# Questions and Predictions on a Minibinder for a *Caenorhabditis* Histone Acetyltransferase

The target is a histone acetyltransferase from *Caenorhabditis*; the chain used here may be just one domain of it.

Target sequence: MINLSNPSAIEPEIRQRVQQHLVFVIHSHTCLKRDQENANRISSGQPPRHPPCHLEHCDTFKQLLRHMFECRLGPICSTKYCSSSRKIMKHWKECRDVECVVCAPIRAAQT

Starting binder, a 64-residue minibinder: MPALSPAEFRRALQENGISPESIEHIVAAFNGQPDAQDAYLEAIERGDKRRAEEVFMDVLAGDL

Predicted structure:
């Protein structure tokens, strides 16, 4: 179990895994929104607005996110990956450290 | 247990058609994880997509 309260204490290899976990969760969340927008447009006779997703494993993360949105167990959930993904998303949403070793590279890539 | 180098891992991902958008993310996720690298490549080389997803999810989210 990782401690995101002090990201600098996390070993570099684990930090990389956490970063990529966050990358896939953030992408998949946006991609779910894009999928819904495309579906709405198609149902009204319009072409889709967003191109197909090319990120490997994105569908798997979308399924995980759908579970997380409905999950009422939160931190004690035994569904595989739910608790760890919640911790990482919570850190991402709340982190204000511009030098965070986990978040800063990801925020930089978004610019 | 001997594992592929990061460069060999990247090449194998490319040869198995992993999207260019994904390559460096997957390389970074598996860095320093030789048993997981081997399991993932074995799965994608034989077309076992379910196993490849299982290995990938476990590397990113398993026990973290």
């Amino acid at each position: 179990m990782i401690n995101l309260s002090n990201p600098s204490a996390i070993e570099p290899e684990i930090r990389q895994r956490v970063q990529q976990h966050l990358v896939f969760v953030i992408h998949s969340h946006t991609c779910l929104k894009r999928d819904q927008e495309n579906a709405n447009r198609i149902s009204s006779g319009q072409p889709p607005r967003h191109p197909p997703c090319h990120l490997e494993h994105c569908d798997t993360f979308k399924q995980l996110l759908r579970h997380m949105f409905e999950c009422r167990l939160g931190p004690i959930c035994s569904t595989k990956y739910c608790s760890s993904s919640r911790k990482i998303m919570k850190h991402w949403k709340e982190c204000r450290d511009v030098e965070c070793v986990v978040c800063a590279p990801i925020r930089a890539a978004q610019t | 247990m001997p594992a592929l180098s990061p460069a060999e891992f990247r090449r194998a991902l490319q040869e198995n058609g992993i999207s260019p958008e994904s390559i460096e993310h997957i390389v970074a996720a598996f860095n320093g994880q030789p048993d997981a690298q081997d399991a993932y490549l074995e799965a994608i080389e034989r077309g076992d997509k379910r196993r490849a997803e299982e290995v990938f999810m476990d590397v990113l989210a398993g026990d973290l």

All structures and effects below are computed by a structural model; they are likely, but none has been verified by experiment.

## 1. A52N with F56W

The binder's Phe56, in helix 4, rests against the target's Phe24, His57 and Phe61. Ala52, one turn earlier, only grazes His57. Would mutating both, A52N and F56W, hurt how this binder sticks to the target?

Prediction: Yes, it's expected to hurt, and badly. The model no longer finds a binding arrangement it trusts, so no new contacts can be read. Both new side chains are larger, and crowding is a plausible cause, though the pair can't be separated. The starting design remains the best design so far.

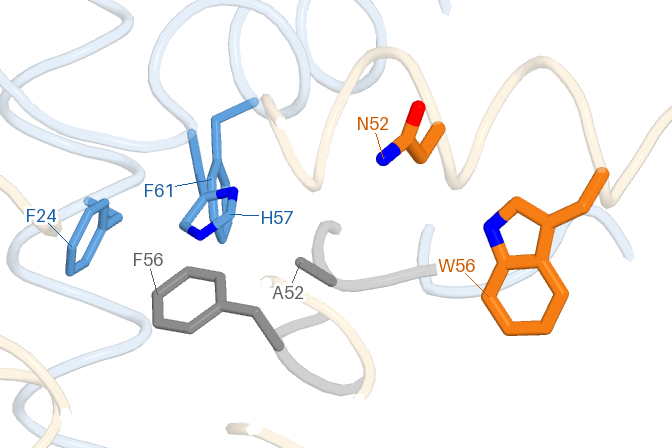
Close-up of F56W and A52N laid onto the earlier design's pose, with the old side chains gray, the new ones orange and the target's Phe24, His57 and Phe61 blue. Throughout, dashed lines are the polar contacts of just the one model drawn; the text follows the consensus of the predictions, so the two can differ.

## 2. F56D

This round changes Phe56 alone, the helix 4 residue that sits against the target's Phe24, His57 and Phe61. Does F56D make the binder–target association less stable?

Prediction: Yes, the association becomes much less stable in the model, and no dependable pose remains. Aspartate is small and charged, and probably a poor replacement for an aromatic ring facing two phenylalanines. The starting design is kept.

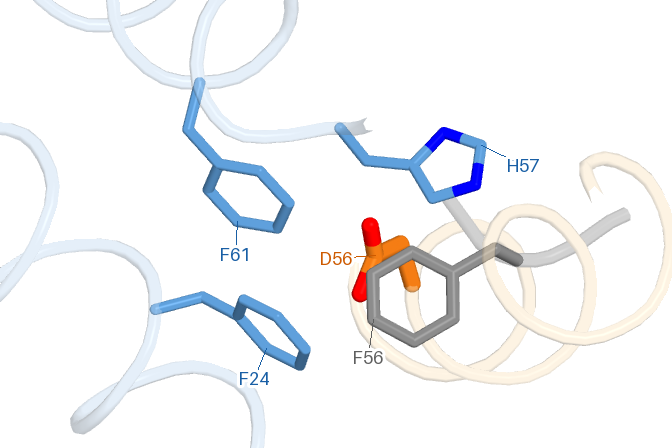
Close-up of F56D, with the target's Phe24, His57 and Phe61.

## 3. D63A

Asp63 lies in the loop at the binder's C-terminal end, where its backbone hydrogen-bonds with the backbone of the target's Met1. What is the expected binding outcome of D63A?

Prediction: Probably improved binding, by a plain margin. The contact with Met1 is lost, and Ala63 now rests on the target's Arg17. Nearby, the binder's Leu60 lets go of Phe24. This trade of contacts doesn't fully explain the gain. D63A is carried forward in the best design so far.

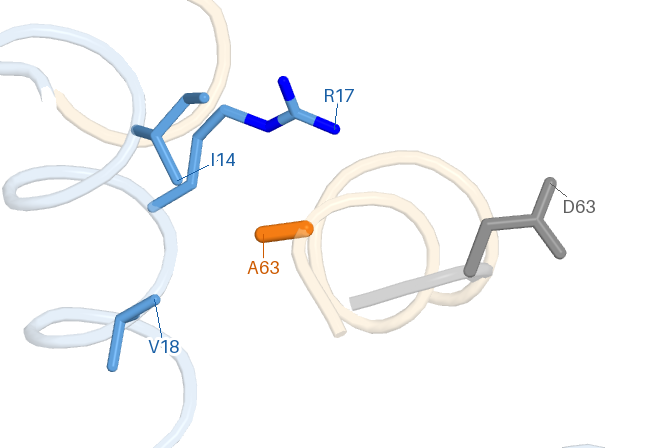
Close-up of D63A, the old binder laid onto the new pose, with the target's Ile14, Arg17 and Val18.

## 4. E53R

Glu53, in the binder's helix 4, hydrogen-bonds to the target's Thr60. Does E53R bring about stronger binding than that of the best design so far?

Prediction: No, binding weakens greatly in the model, which can't place the variant with any confidence. Arginine is longer than glutamate and reverses its charge; either change could be at fault. The design with D63A stays in front.

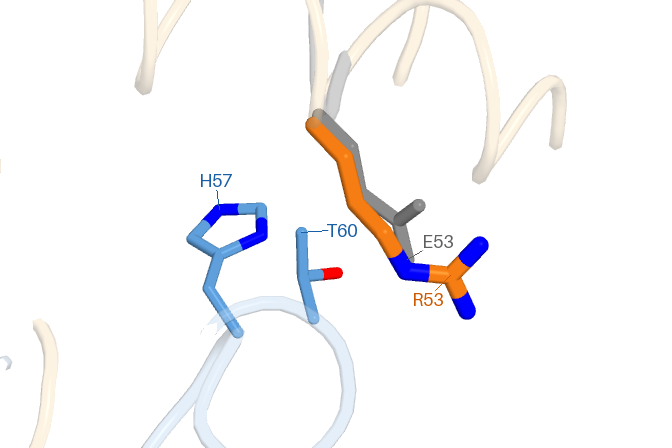
Close-up of E53R laid onto the earlier design's pose, with the target's His57 and Thr60.

## 5. H25Y with A28E

Both residues are in the binder's helix 2. His25 hydrogen-bonds to the target's Gln20 and rests on Val23 and Phe24, while Ala28 also lies against Gln20. Would the H25Y, A28E variant bind the target weaker than the best design so far, or stronger?

Prediction: Weaker, most likely, and by a wide margin, with no reliable pose. Both mutations add bulk where the helix meets the target, which may push the surfaces apart. Which one matters more is unknown. Neither is kept.

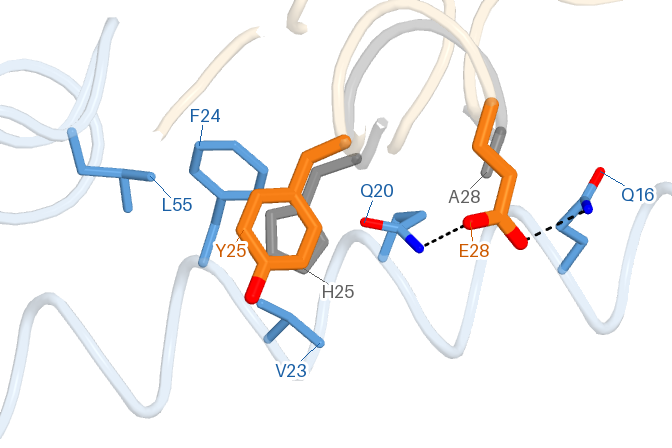
Close-up of H25Y and A28E, with the target's Gln16, Gln20, Val23, Phe24 and Leu55.

## 6. F56N

Phe56 of the binder still touches the target's Phe24, His57 and Phe61. Asparagine is polar like aspartate, but carries no charge. Would F56N hurt how this binder sticks to the target?

Prediction: Yes, it's predicted to hurt severely, and the complex can't be modelled with confidence. Since the uncharged side chain also fails, the loss of the large nonpolar ring seems a likelier cause than charge alone. The best design so far keeps its phenylalanine.

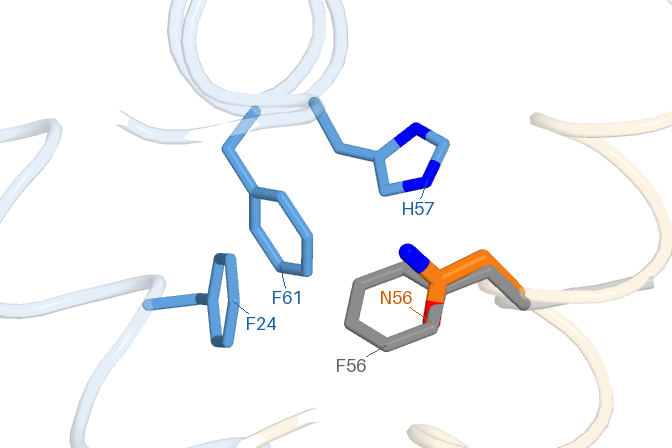
Close-up of F56N laid onto the earlier design's pose, with the target's Phe24, His57 and Phe61.

## 7. A29N

Ala29, in helix 2 of the binder, sits against the target's Gln20. Does A29N make the binder–target association less stable?

Prediction: Yes, the association is expected to become far less stable, and the model settles on no clear pose. Asparagine is bulkier than alanine, so a tight fit at this point may be disturbed. Ala29 stays.

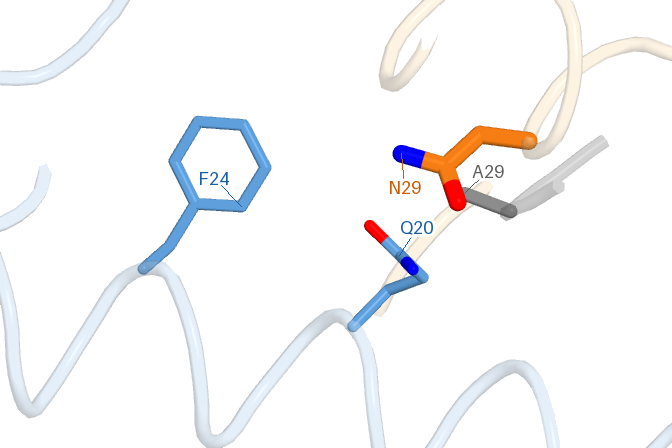
Close-up of A29N, with the target's Gln20 and Phe24.

## 8. L60D with A61R

These neighbors lie near the end of the binder's helix 4. Leu60 touches the target's Arg17, Gln20, His21 and Phe61, and Ala61 rests on Tyr81. What is the expected binding outcome of L60D and A61R together?

Prediction: Probably much diminished binding, without a trustworthy pose. The pair swaps a greasy side chain for a charged one and a tiny one for a long, charged one. Either could do the damage, and this round can't say which. The best design so far is unchanged.

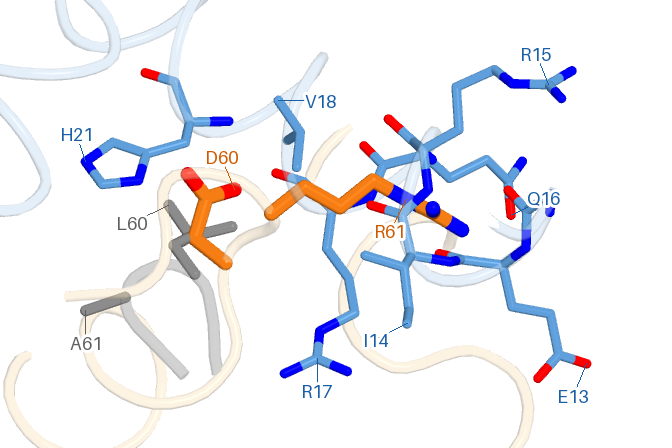
Close-up of L60D and A61R laid onto the earlier design's pose, with target residues Pro12 to Val18 and His21.

## 9. M57R with L60Y

Met57, in the binder's helix 4, rests on the target's Thr60, Phe61 and Tyr81. Leu60, one turn on, meets Arg17, Gln20, His21 and Phe61. Do M57R and L60Y bring about stronger binding than that of the best design so far?

Prediction: No, binding weakens sharply in the model, and the pose is lost. Arginine brings charge to a largely nonpolar contact, and tyrosine is bulkier than leucine; both are possible causes. Met57 and Leu60 are retained.

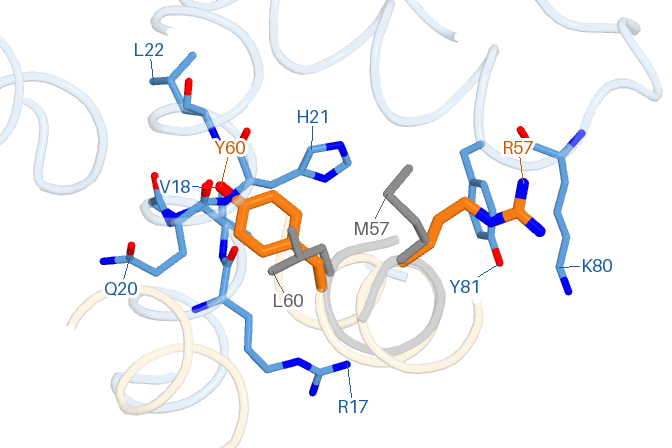
Close-up of L60Y and M57R laid onto the earlier design's pose, with the target's Arg17 to Leu22, Lys80 and Tyr81.

## 10. I23A with H25R

Ile23, in the binder's helix 2, has no steady contact with the target. His25 hydrogen-bonds to the target's Gln20 and rests on Val23 and Phe24. Would the I23A, H25R variant bind the target weaker than the best design so far, or stronger?

Prediction: Weaker, most likely, and heavily so, with no firm pose to inspect. Arginine is longer than histidine and may not fit beside Val23 and Phe24. I23A could also contribute, perhaps through the binder's own packing. Neither mutation is adopted.

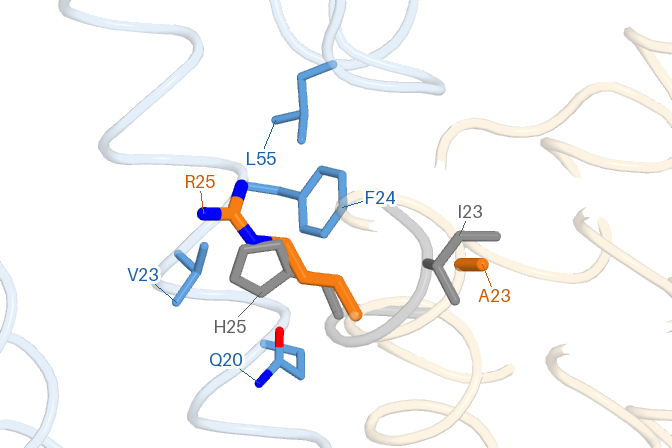
Close-up of H25R and I23A laid onto the earlier design's pose, with the target's Gln20, Val23, Phe24 and Leu55.

## 11. Y40I with E54Q

Tyr40, in the binder's helix 3, both hydrogen-bonds to and rests on the target's His57. Glu54, in helix 4, makes only slight contact with Tyr81. Would Y40I and E54Q hurt how this binder sticks to the target?

Prediction: Yes, they're predicted to hurt a great deal, leaving no confident arrangement. Isoleucine has neither tyrosine's ring nor its hydroxyl, so it can't replace the His57 contact in kind. That is the likelier cause, though E54Q isn't cleared. Tyr40 and Glu54 remain.

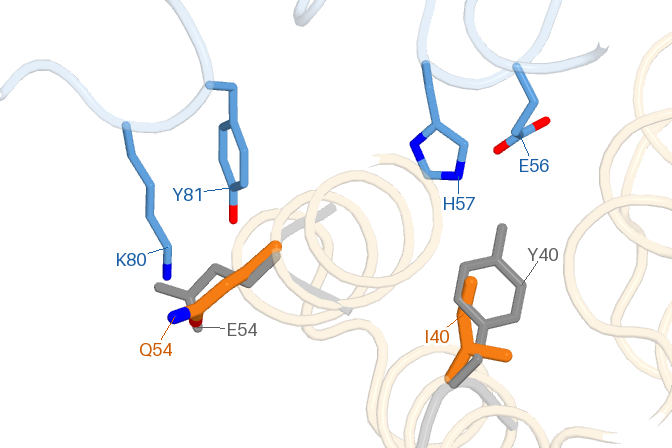
Close-up of Y40I and E54Q laid onto the earlier design's pose, with the target's Glu56, His57, Lys80 and Tyr81.

## 12. Q33E

Gln33, in a loop of the binder, lies against the target's Arg17. The mutation keeps the side chain's size but adds a negative charge. Does Q33E make the binder–target association less stable?

Prediction: Yes, the association becomes much less stable in the model, and the pose can't be trusted. This is surprising, because a negative charge might be expected to suit an arginine. The contacts don't explain the result. Gln33 is kept.

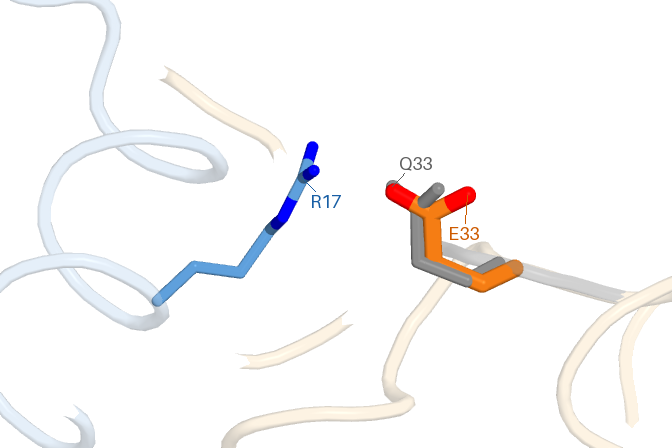
Close-up of Q33E laid onto the earlier design's pose, with the target's Arg17.

## 13. E53K

Glu53 of the binder hydrogen-bonds to the target's Thr60. Lysine, like the arginine of round 4, is long and positive. What is the expected binding outcome of E53K?

Prediction: Probably greatly diminished binding, again with no usable pose. Two long, positively charged side chains have now failed here, which suggests that this spot disfavors their length, their charge or both. The best design so far still carries glutamate.

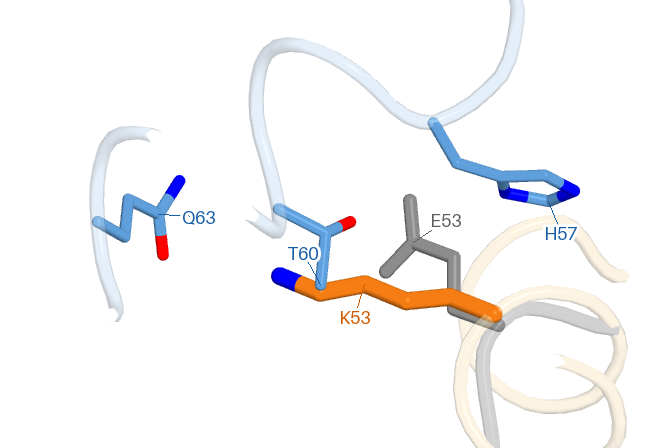
Close-up of E53K laid onto the earlier design's pose, with the target's His57, Thr60 and Gln63.

## 14. E53A with A61S

Both residues are in the binder's helix 4. Glu53 hydrogen-bonds to the target's Thr60, and Ala61 rests on Tyr81. Do E53A and A61S bring about stronger binding than that of the best design so far?

Prediction: Yes, plainly stronger binding results in the model. Ala53 sits against His57 and Thr60, while Ser61 keeps Tyr81 and adds a hydrogen bond to Ser84. The backbones of Ser19 and Glu54 gain hydrogen bonds to Glu56 and Tyr81, but the binder's Asn31 and Gln33 lose their contacts with Gln16 and Arg17. Small side chains seem to suit both positions, though the credit can't be divided. Both mutations join the best design so far.

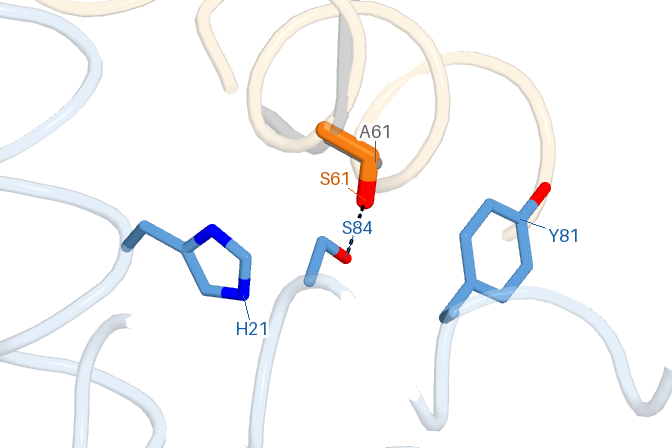
Close-up of A61S, with the target's His21, Tyr81 and Ser84.

## 15. I18H with Y40Q

Ile18, in a loop of the binder, rests on the target's Glu56. Tyr40 hydrogen-bonds to and sits against His57. Would the I18H, Y40Q variant bind the target weaker than the best design so far, or stronger?

Prediction: Weaker, most likely, by a large margin and without a dependable pose. Glutamine is polar but lacks an aromatic ring, as did the isoleucine of round 11, so the ring may be what counts at position 40. I18H may share the blame. Both mutations are dropped.

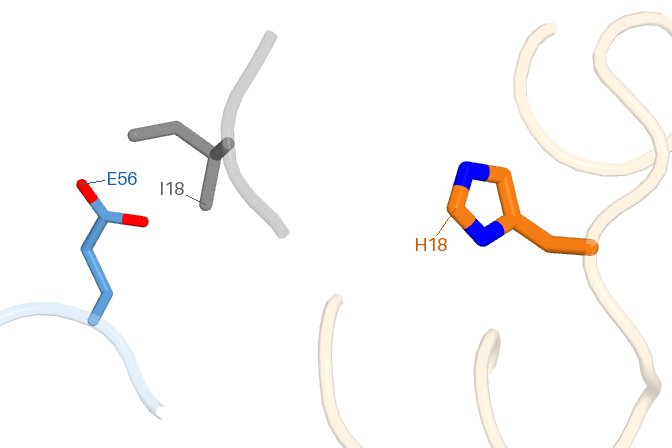
Close-up of I18H laid onto the earlier design's pose, with the target's Glu56.

## 16. S19H with E54M

The side chain of Ser19, in a binder loop, hydrogen-bonds to the backbone of the target's His54, and its own backbone does so to Glu56. Glu54, in helix 4, uses its backbone to hydrogen-bond to Tyr81. Would S19H and E54M hurt how this binder sticks to the target?

Prediction: Yes, they're expected to hurt badly. His19 does rest on His54, but Ser19's hydrogen bonds are gone. Met54 only brushes Tyr81, and the binder's His25 loses Gln20. Histidine's greater size may disturb the loop, though the two mutations can't be told apart. Ser19 and Glu54 stay.

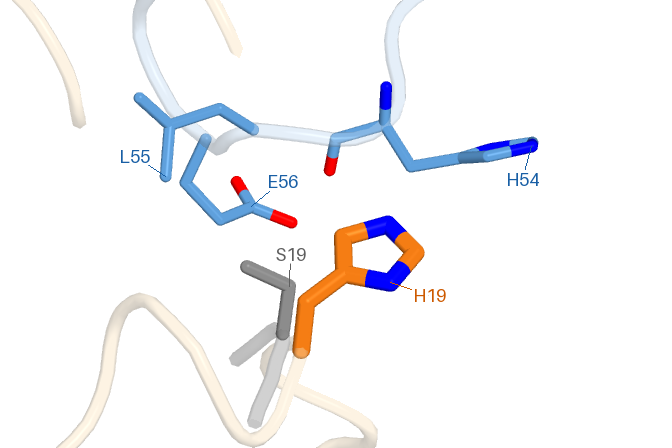
Close-up of S19H, with the target's His54, Leu55 and Glu56.

## 17. E24R with L60I

Glu24, in the binder's helix 2, has no steady contact with the target. Leu60, in helix 4, touches Arg17, Gln20 and His21. Does making E24R and L60I together leave the binder–target association less stable?

Prediction: No, the association becomes plainly more stable in the model. Arg24 still has no steady contact, while Ile60 rests on Gln20 and Phe61. The backbones of Ala29 and Val59 gain hydrogen bonds to Arg17, and Ser22 gains one to the backbone of His54. Some contacts from Ile18, Ser19 and Glu21 disappear. Isoleucine keeps leucine's size and nonpolar character, which may be why it is accepted; the role of E24R is unclear. Both mutations are carried forward.

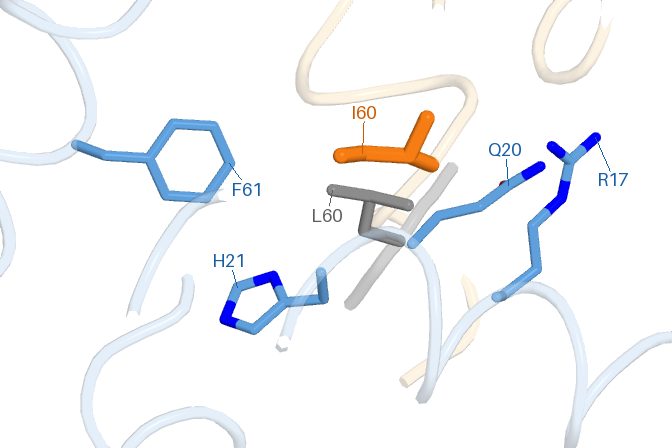
Close-up of L60I, with the target's Arg17, Gln20, His21 and Phe61.

## What does this target want from a binder?

The best design overall carries E24R, E53A, L60I, A61S and D63A, and is predicted to bind far better than the starting design.

Final binder: MPALSPAEFRRALQENGISPESIRHIVAAFNGQPDAQDAYLEAIERGDKRRAAEVFMDVISGAL

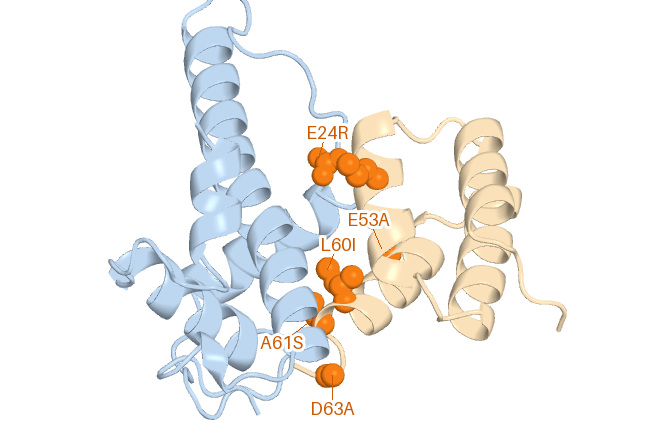
The whole final complex, target pale blue and binder pale orange, with the side chains that differ from the start as orange spheres.

The predictions favor an aromatic, nonpolar anchor at position 56, against the target's Phe24, His57 and Phe61. Aspartate and asparagine each fail there alone; tryptophan fails only alongside A52N, so it is less clearly excluded. Tyrosine is favored at position 40, facing His57, although both replacements were tested in pairs.

Further along helix 4, the model favors a medium-sized nonpolar side chain at position 60 and a small one at position 61. Met57 is best left alone, on thinner evidence. At position 53, long positive side chains are to be avoided, while alanine appears in a winning pair. At position 63, alanine is favored on its own.

In helix 2, position 29 should stay small, and His25 looks hard to replace with anything larger. Ser19 is worth keeping for its hydrogen bond to the backbone of His54, and Gln33 for reasons the contacts don't reveal.